# Substitutions in a helical minibinder against a MIP18 family-like protein

The target is a MIP18 family-like domain-containing protein from Lactobacillaceae: MIGEKMSDKEKEIYNALKTVIDPELTVNLVDLGFIYDIQVEDRTAIIKMTLTIMGCPLTELLNKEITTAVTFVPQIEKCKINLVWYPQWTPDKMSRAARLILGIH

The starting design is a minibinder of 77 residues: NSAERKLRRFIRAVRSIISAFKRAKRRGDREAMIALVRALRRVIREMAKEDLSPDDREVVDFVEIILPRFVEEARAQ

Computed backbone of the complex, before any changes:
């Protein structure tokens, strides 16, 4: 989905996710490359995403912030987060800006 | 040439400010955190004057997007 042309609603959700920042990395989830897919079914946004480690203690905080940002998008009432561990996240999934600011590679 | 050098200085400054901000947060130094937010805002303003390529403008935009989080953290300290 992310490598394909997104619908207008999916773009709105994508932009909303840019406002959600991982507090340890100080980088938004989109620029970190954590968002694998965005789908909308009825008034529910379904976010397929990953994190760098399983059981991260910040997972609950991020779930709340993601849900808040996504449900602020007009006509989106619910947010379902589908946390996956495949494909494995690697630093090359980060945006150029994020890599430059974090000093990676 | 000139814009490229200014962008590299910007990136270096931002990385230094973020590193110092995290250190100030660990020691509970709210005044240092506030000063570093102001420094971050200042370097962003300096780059607003530059004629950057779209790719390089994205780097400045990225820093602008994360700035409010630093403000919130300084306030919460």
């Amino acid at each position: 989905m992310i490598g394909e042309k997104m619908s207008d609603k999916e773009k709105e959700i994508y932009n909303a996710l840019k406002t959600v920042i991982d507090p340890e990395l100080t980088v938004n989830l989109v620029d970190l490359g954590f968002i694998y897919d965005i789908q909308v079914e009825d008034r529910t946004a379904i976010i397929k995403m990953t994190l760098t480690i399983m059981g991260c203690p910040l997972t609950e905080l991020l779930n709340k912030e993601i849900t808040t940002a996504v449900t602020f998008v007009p006509q989106i009432e619910k947010c379902k987060i589908n946390l996956v561990w495949y494909p494995q996240w690697t630093p090359d999934k980060m945006s150029r800006a994020a890599r430059l600011i974090l000093g990676i590679h | 040439n000139s814009a490229e050098r200014k962008l590299r200085r910007f990136i270096r400054a931002v990385r230094s400010i973020i590193s110092a901000f995290k250190r100030a947060k660990r020691r509970g130094d709210r005044e240092a955190m506030i000063a570093l937010v102001r420094a971050l805002r200042r370097v962003i303003r300096e780059m607003a004057k530059e004629d950057l390529s779209p790719d390089d403008r994205e780097v400045v935009d990225f820093v602008e997007i994360i700035l409010p989080r630093f403000v919130e953290e300084a306030r919460a300290q």

The site draws mainly on two stretches of the target. One runs from K18 to D31 and includes a loop bearing I21, P23, E24, L25, T26, V27 and N28. The other runs from S95 to G103 and includes a helix on which the charged R96 precedes the nonpolar A97, A98, L100, I101 and L102. The target's helical residue E65 adds a further negative charge.

All structures and outcomes described here are computed predictions, and none has been checked by experiment. Each candidate is made by substitution in the running best binder and compared with it. Initially that is the starting design, which cannot be placed on the target with confidence.

## E73L

E73L, in binder helix 3, leaves predicted affinity about the same. An acidic side chain becomes a hydrophobic one, but the leucine finds no consistent partner on the target. The substitution is not kept.

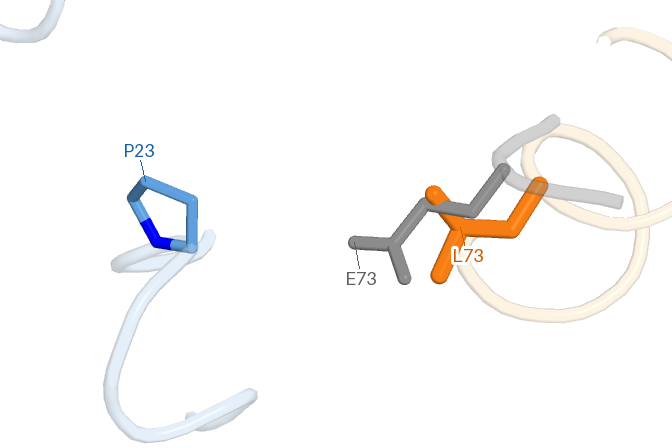
E73L is shown with target P23, with the old side chain in gray, the new one in orange and the target residue in blue. The close-ups each come from a single predicted structure, whose polar contacts are dashed; some don't hold up in repeat predictions, and the text doesn't count them.

## R15H/D56G/I66Q

This candidate comes out behind in the prediction. It replaces a positive charge in helix 1, while helix 3 trades an aspartate for flexible glycine and an isoleucine for polar glutamine. Neither design has a reliable pose, so no contact can account for the loss.

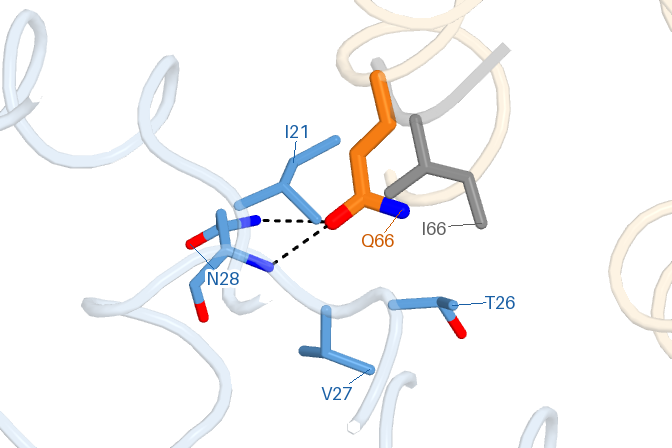
I66Q is shown with target I21, T26, V27 and N28.

## R15K/E58L/I66N

Predicted affinity falls with R15K/E58L/I66N. Lysine preserves the charge in helix 1, while helix 3 loses an acid and again receives an amide at position 66. That position may prefer a nonpolar side chain, but the pose is uncertain and three residues change together.

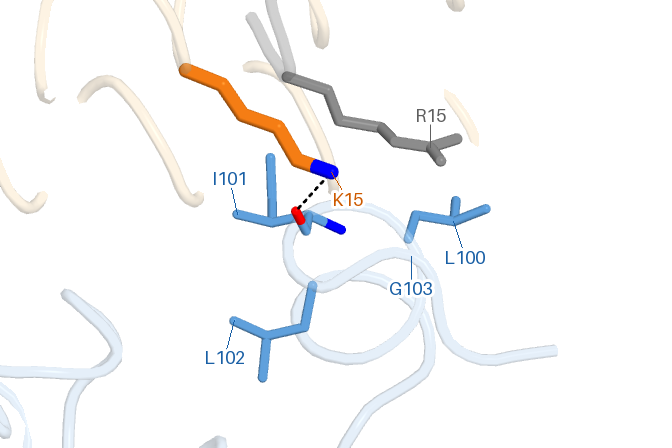
R15K is shown with target L100, I101, L102 and G103.

## V14I/V59M/I66V

The predicted effect of V14I/V59M/I66V is negative. All three side chains stay hydrophobic, growing at position 14 in helix 1 and position 59 in helix 3, and shrinking at 66. Shape may matter as well as polarity, although there is no dependable complex in which to examine the fit.

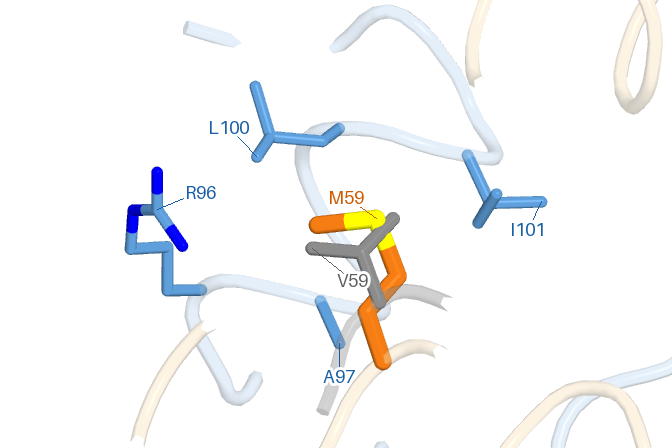
V59M is shown with target R96, A97, L100 and I101.

## I11F/R15I/I65E

This candidate is predicted to bind worse than the start. Helix 1 gains an aromatic ring and loses a charge, and helix 3 exchanges a hydrophobic residue for an acid. The binder's placement remains doubtful, leaving the cause open.

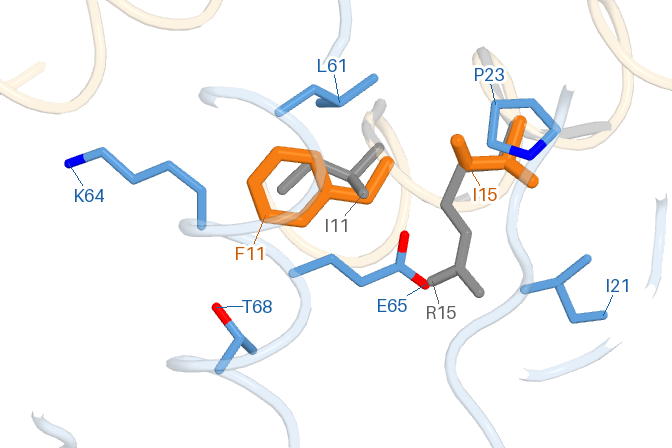
I11F and R15I are shown with target I21, P23, L61, K64, E65 and T68, with the old binder superimposed on the new pose.

## R8M

R8M makes no appreciable difference to the prediction. Methionine keeps a long side chain early in helix 1 while removing its charge. The pose is still unresolved, and the arginine stays.

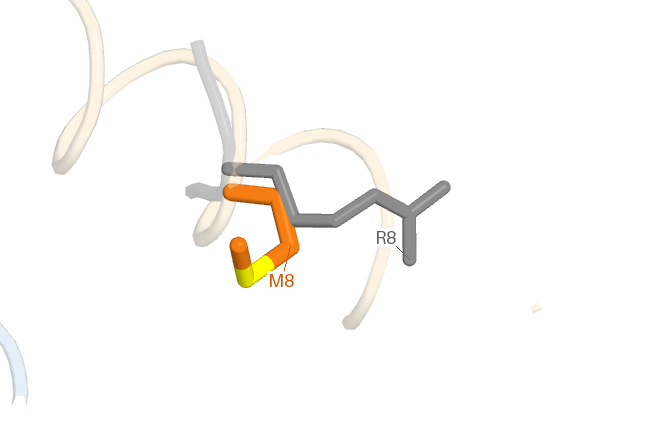
R8M is shown with no target residue near enough to draw.

## R15E

With R15E alone, predicted affinity falls. The substitution reverses a charge in helix 1, and shows that arginine is preferred to glutamate here. Without a trustworthy pose, that preference cannot be tied to a target residue.

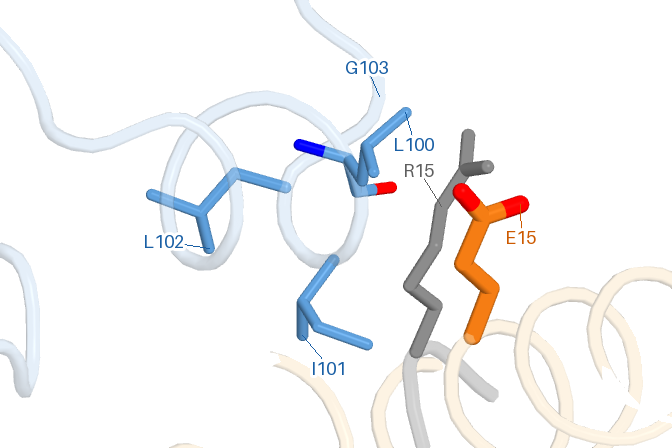
R15E is shown with target L100, I101, L102 and G103.

## E58D

E58D comes out roughly level in the prediction. Shortening this helix 3 side chain by one methylene group preserves its charge and does not settle the binder onto the target. It is not carried forward.

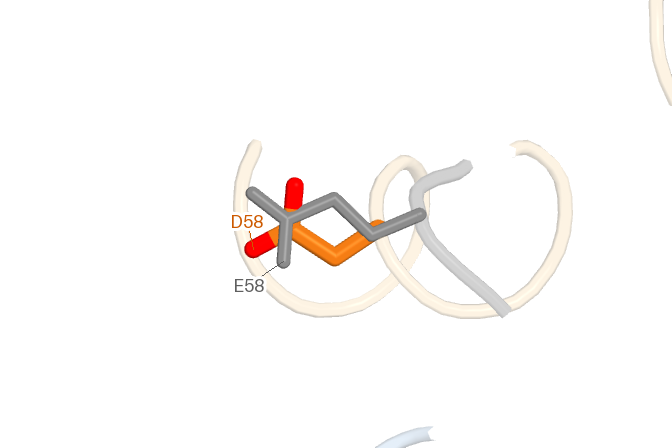
E58D is shown without target residues, as none lies close enough.

## F62A/V63L/F70Y

F62A/V63L/F70Y comes out behind in the prediction. Along helix 3, one aromatic ring is removed, a valine is enlarged and a second ring gains a hydroxyl group. No reliable contacts are available to separate these effects.

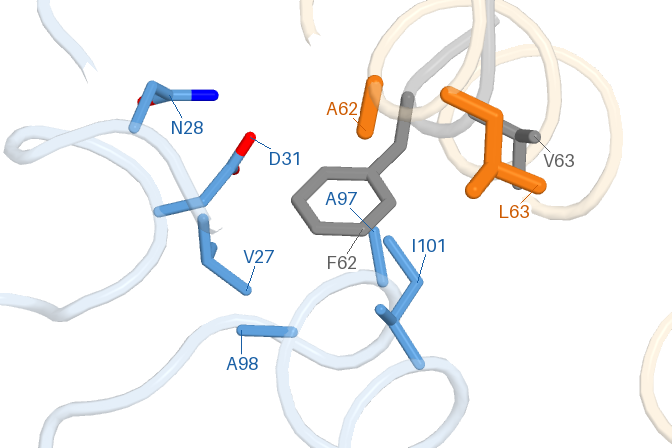
F62A and V63L are shown with target V27, N28, D31, A97, A98 and I101.

## D56H

The predicted effect of D56H is negative. A small acid in helix 3 gives way to a larger, mostly neutral ring. The lost charge may matter, though both poses are too uncertain to show how. The starting design remains the running best.

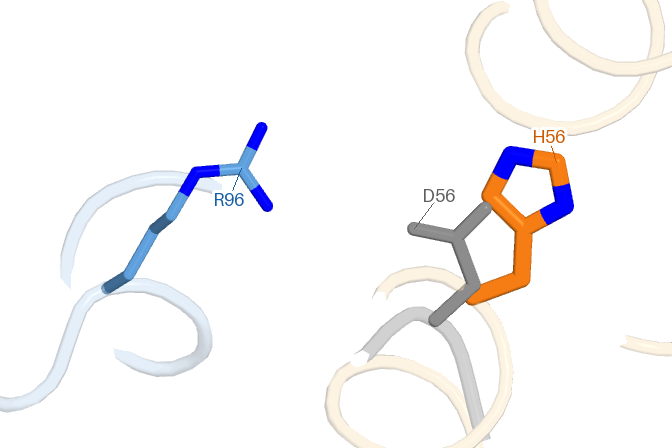
D56H is shown with target R96.

## F62L

Predicted affinity rises sharply with F62L. The binder now takes a well-defined position, in which L62 of helix 3 rests against target D31, A97, A98 and I101, spanning both stretches of the site. A reasonable inference is that the rigid phenylalanine ring is too bulky for this spot, whereas leucine lets the helix settle against the small alanines and the neighboring isoleucine. This candidate becomes the running best.

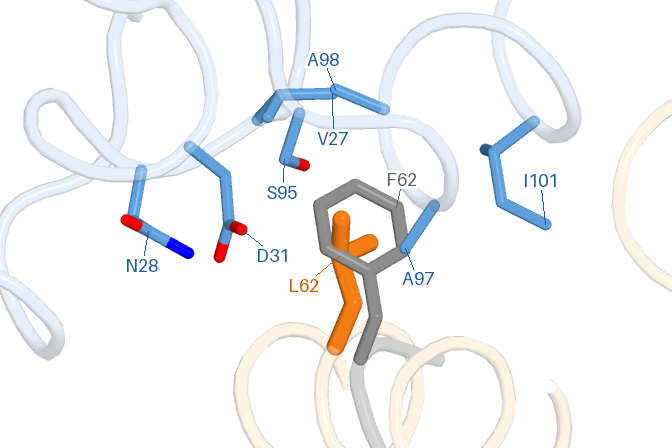
F62L is shown with target V27, N28, D31, S95, A97, A98 and I101.

## F70N

The F70N candidate is predicted to bind far worse. In the running best, F70 of helix 3 lies against target T26, but the smaller, polar asparagine makes no lasting contact.

The loss spreads. Binder K22 gives up its hydrogen bond to target T26, and binder V14 and L62 no longer pack against target I101. The ring therefore seems to help hold the wider interface in register, perhaps by covering the threonine's methyl group. F70 is retained.

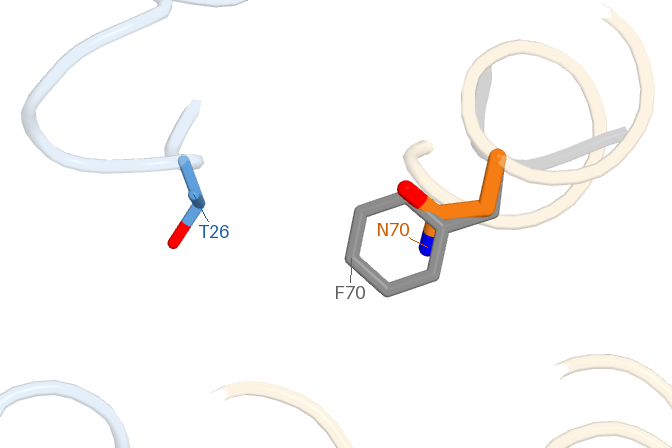
F70N is shown with target T26.

## R15K/V59L/F70L

R15K/V59L/F70L comes out far behind in the prediction. Beforehand, binder R15 contacts target I101, binder V59 contacts target A97 and I101, and binder F70 covers target T26. Afterward the binder cannot be placed reliably. Each substitution preserves charge or hydrophobicity, which suggests that side-chain shape matters. Loss of the F70 ring is a plausible contributor, given F70N, but it is not isolated here.

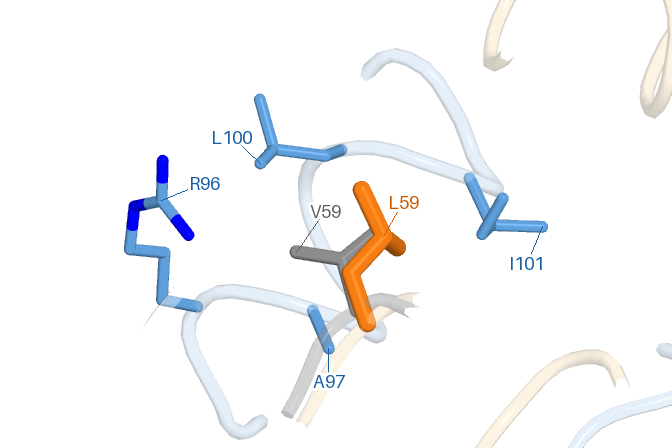
V59L is shown with target R96, A97, L100 and I101.

## V14W/D56E/L62V

Predicted affinity falls steeply with V14W/D56E/L62V. Binder V14 sits against target I101, whereas the much larger tryptophan only grazes target T26. Binder D56 forms a salt bridge with target R96, which glutamate fails to keep despite its identical charge. Valine at 62 still meets target D31, A97 and I101, but misses A98.

Other contacts rearrange. Target I101 gains binder I11 and loses binder R15, and the hydrogen bond from binder K22 moves from the backbone of target E24 to that of P23. Binder D55 exchanges its backbone hydrogen bond to target R96 for a salt bridge. The interface appears to shift, possibly to accommodate tryptophan, though no single substitution can be blamed. None is kept.

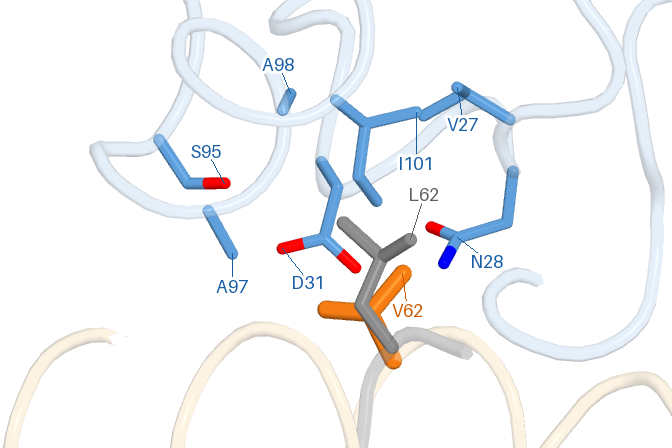
L62V is shown with target V27, N28, D31, S95, A97, A98 and I101.

## A3S/E31R/A35R

This candidate comes out ahead in the prediction. Binder position 3 lies in helix 1 and positions 31 and 35 in helix 2, and none has a persistent target contact before or after, so contacts do not explain the gain. The binder becomes more positive, which might complement the target's acidic residues at a distance or alter its own helices. All three substitutions join F62L in the running best.

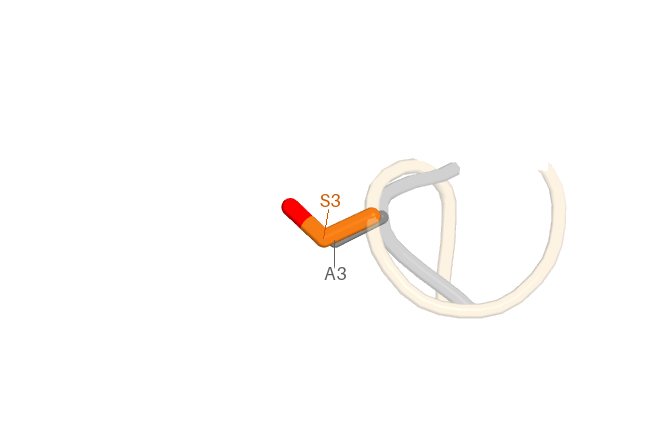
A3S is shown with no target residue within drawing range.

## D55Q/E58F/R69W

The predicted effect of D55Q/E58F/R69W, all in helix 3, is strongly negative. In the running best, binder D55 has a backbone hydrogen bond with target R96, and binder E58 brushes target A97. Binder R69 both leans on target I21 and forms a salt bridge with target E65.

The candidate loses its defined pose. Tryptophan offers nonpolar surface but cannot replace arginine's charge pairing, which may be part of the reason. The running best is unchanged.

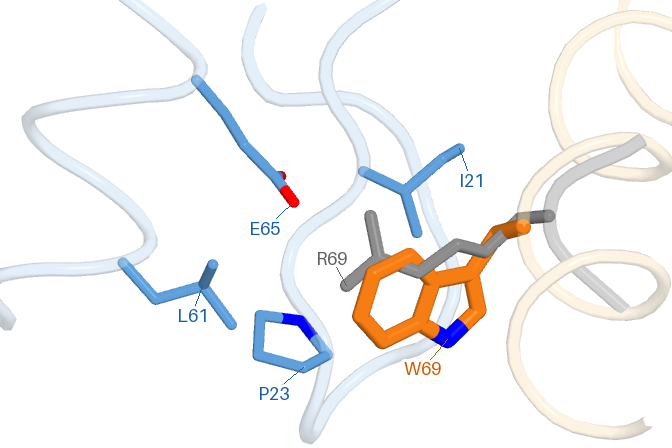
R69W is shown with target I21, P23, L61 and E65, with the variant superimposed on the earlier design's pose.

## L62A

L62A leaves predicted affinity about where it was. Leucine's packing gives way to light contact between alanine and target N28, D31, A97 and I101. Binder V14 and V59 also lose their packing against target I101. In apparent compensation, binder R15 hydrogen-bonds to the backbone of that residue, binder V59 reaches target L100, and binder I65 meets target T19.

Since alanine serves about as well as leucine, the benefit of F62L probably comes mostly from removing the ring. The result also points to V63L or F70Y as the liability in F62A/V63L/F70Y, although that candidate has a different background. The running best keeps L62.

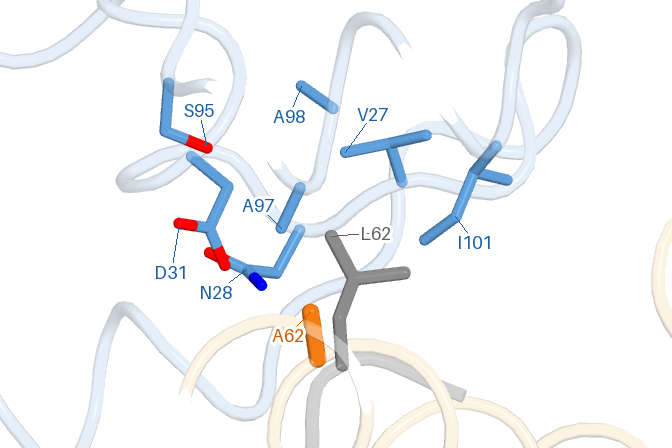
L62A is shown with target V27, N28, D31, S95, A97, A98 and I101.

## I18A/E58Q/F70N

This candidate is predicted to bind much worse. Binder I18 in helix 1 and F70 in helix 3 both press on target T26, and neither replacement holds a contact. Glutamine at 58 skims target A97 just as glutamate does. Target T26 also loses binder I66 and the hydrogen bond from binder K22, while binder V14 leaves target I101.

The cluster around the threonine thus comes apart. F70N alone causes a large predicted loss, so the separate cost of I18A is unknown. The candidate is set aside.

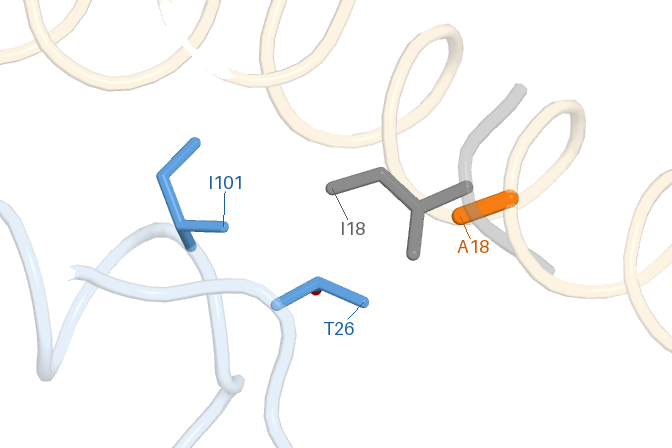
I18A is shown with target T26 and I101.

## D55S

The predicted effect of D55S is essentially neutral. Serine keeps the backbone hydrogen bond between helix 3 and target R96, and binder I11 gains a contact with target I101. A bond made through the main chain plausibly has little need for the aspartate side chain. The running best stays as it is.

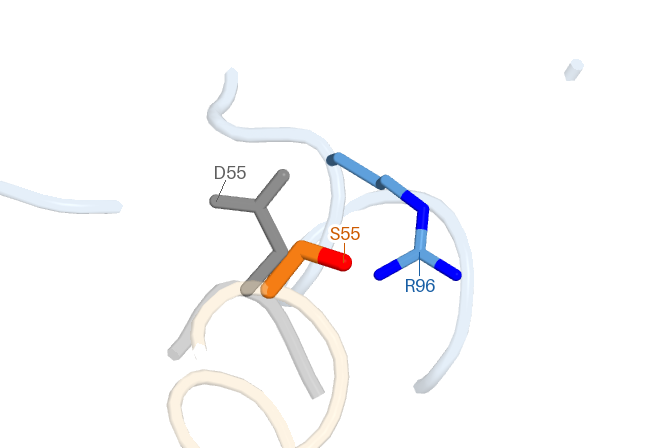
D55S is shown with target R96.

## A3S/E31R/A35R/F62L together

The overall best design carries these four substitutions: NSSERKLRRFIRAVRSIISAFKRAKRRGDRRAMIRLVRALRRVIREMAKEDLSPDDREVVDLVEIILPRFVEEARAQ

It is predicted to bind far better than the start, with a confidently modelled interface formed by helices 1 and 3.

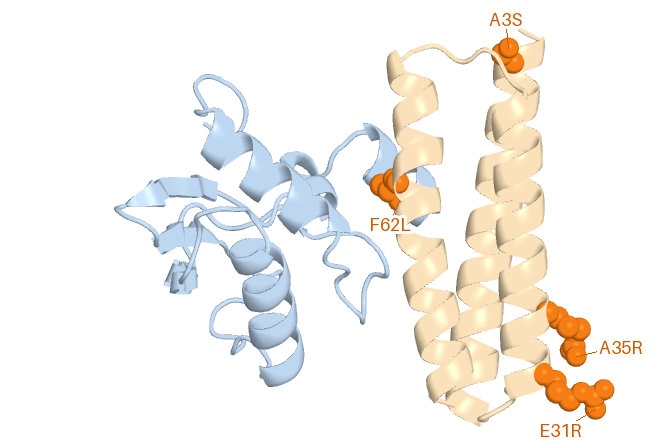
The final complex is shown with the target in pale blue, the binder in pale orange and the side chains that differ from the start as orange spheres.

## What this target wants from a binder

The predictions favor nonpolar packing around two target residues, T26 and I101. Binder I18, I66 and F70 gather around T26, while binder K22 donates hydrogen bonds to T26 and the backbone of target E24. Phenylalanine at 70 has the most direct support. Target I101 is surrounded by binder V14, R15, V59, L62 and V63, with binder I11 on the adjacent L100. This patch appears to suit compact aliphatic side chains, particularly leucine or alanine at 62, along with arginine at 15.

The favored design also has two salt bridges, joining binder D56 to target R96 and binder R69 to target E65. Binder position 55 tolerates serine, and A3S/E31R/A35R helps as a group from outside the interface.

The predictions argue against phenylalanine at binder position 62, asparagine at 70, glutamate at 15 and histidine at 56. Tryptophan at 14 or 69 and polar residues at 66 also warrant caution, although the evidence against them comes only from combined substitutions.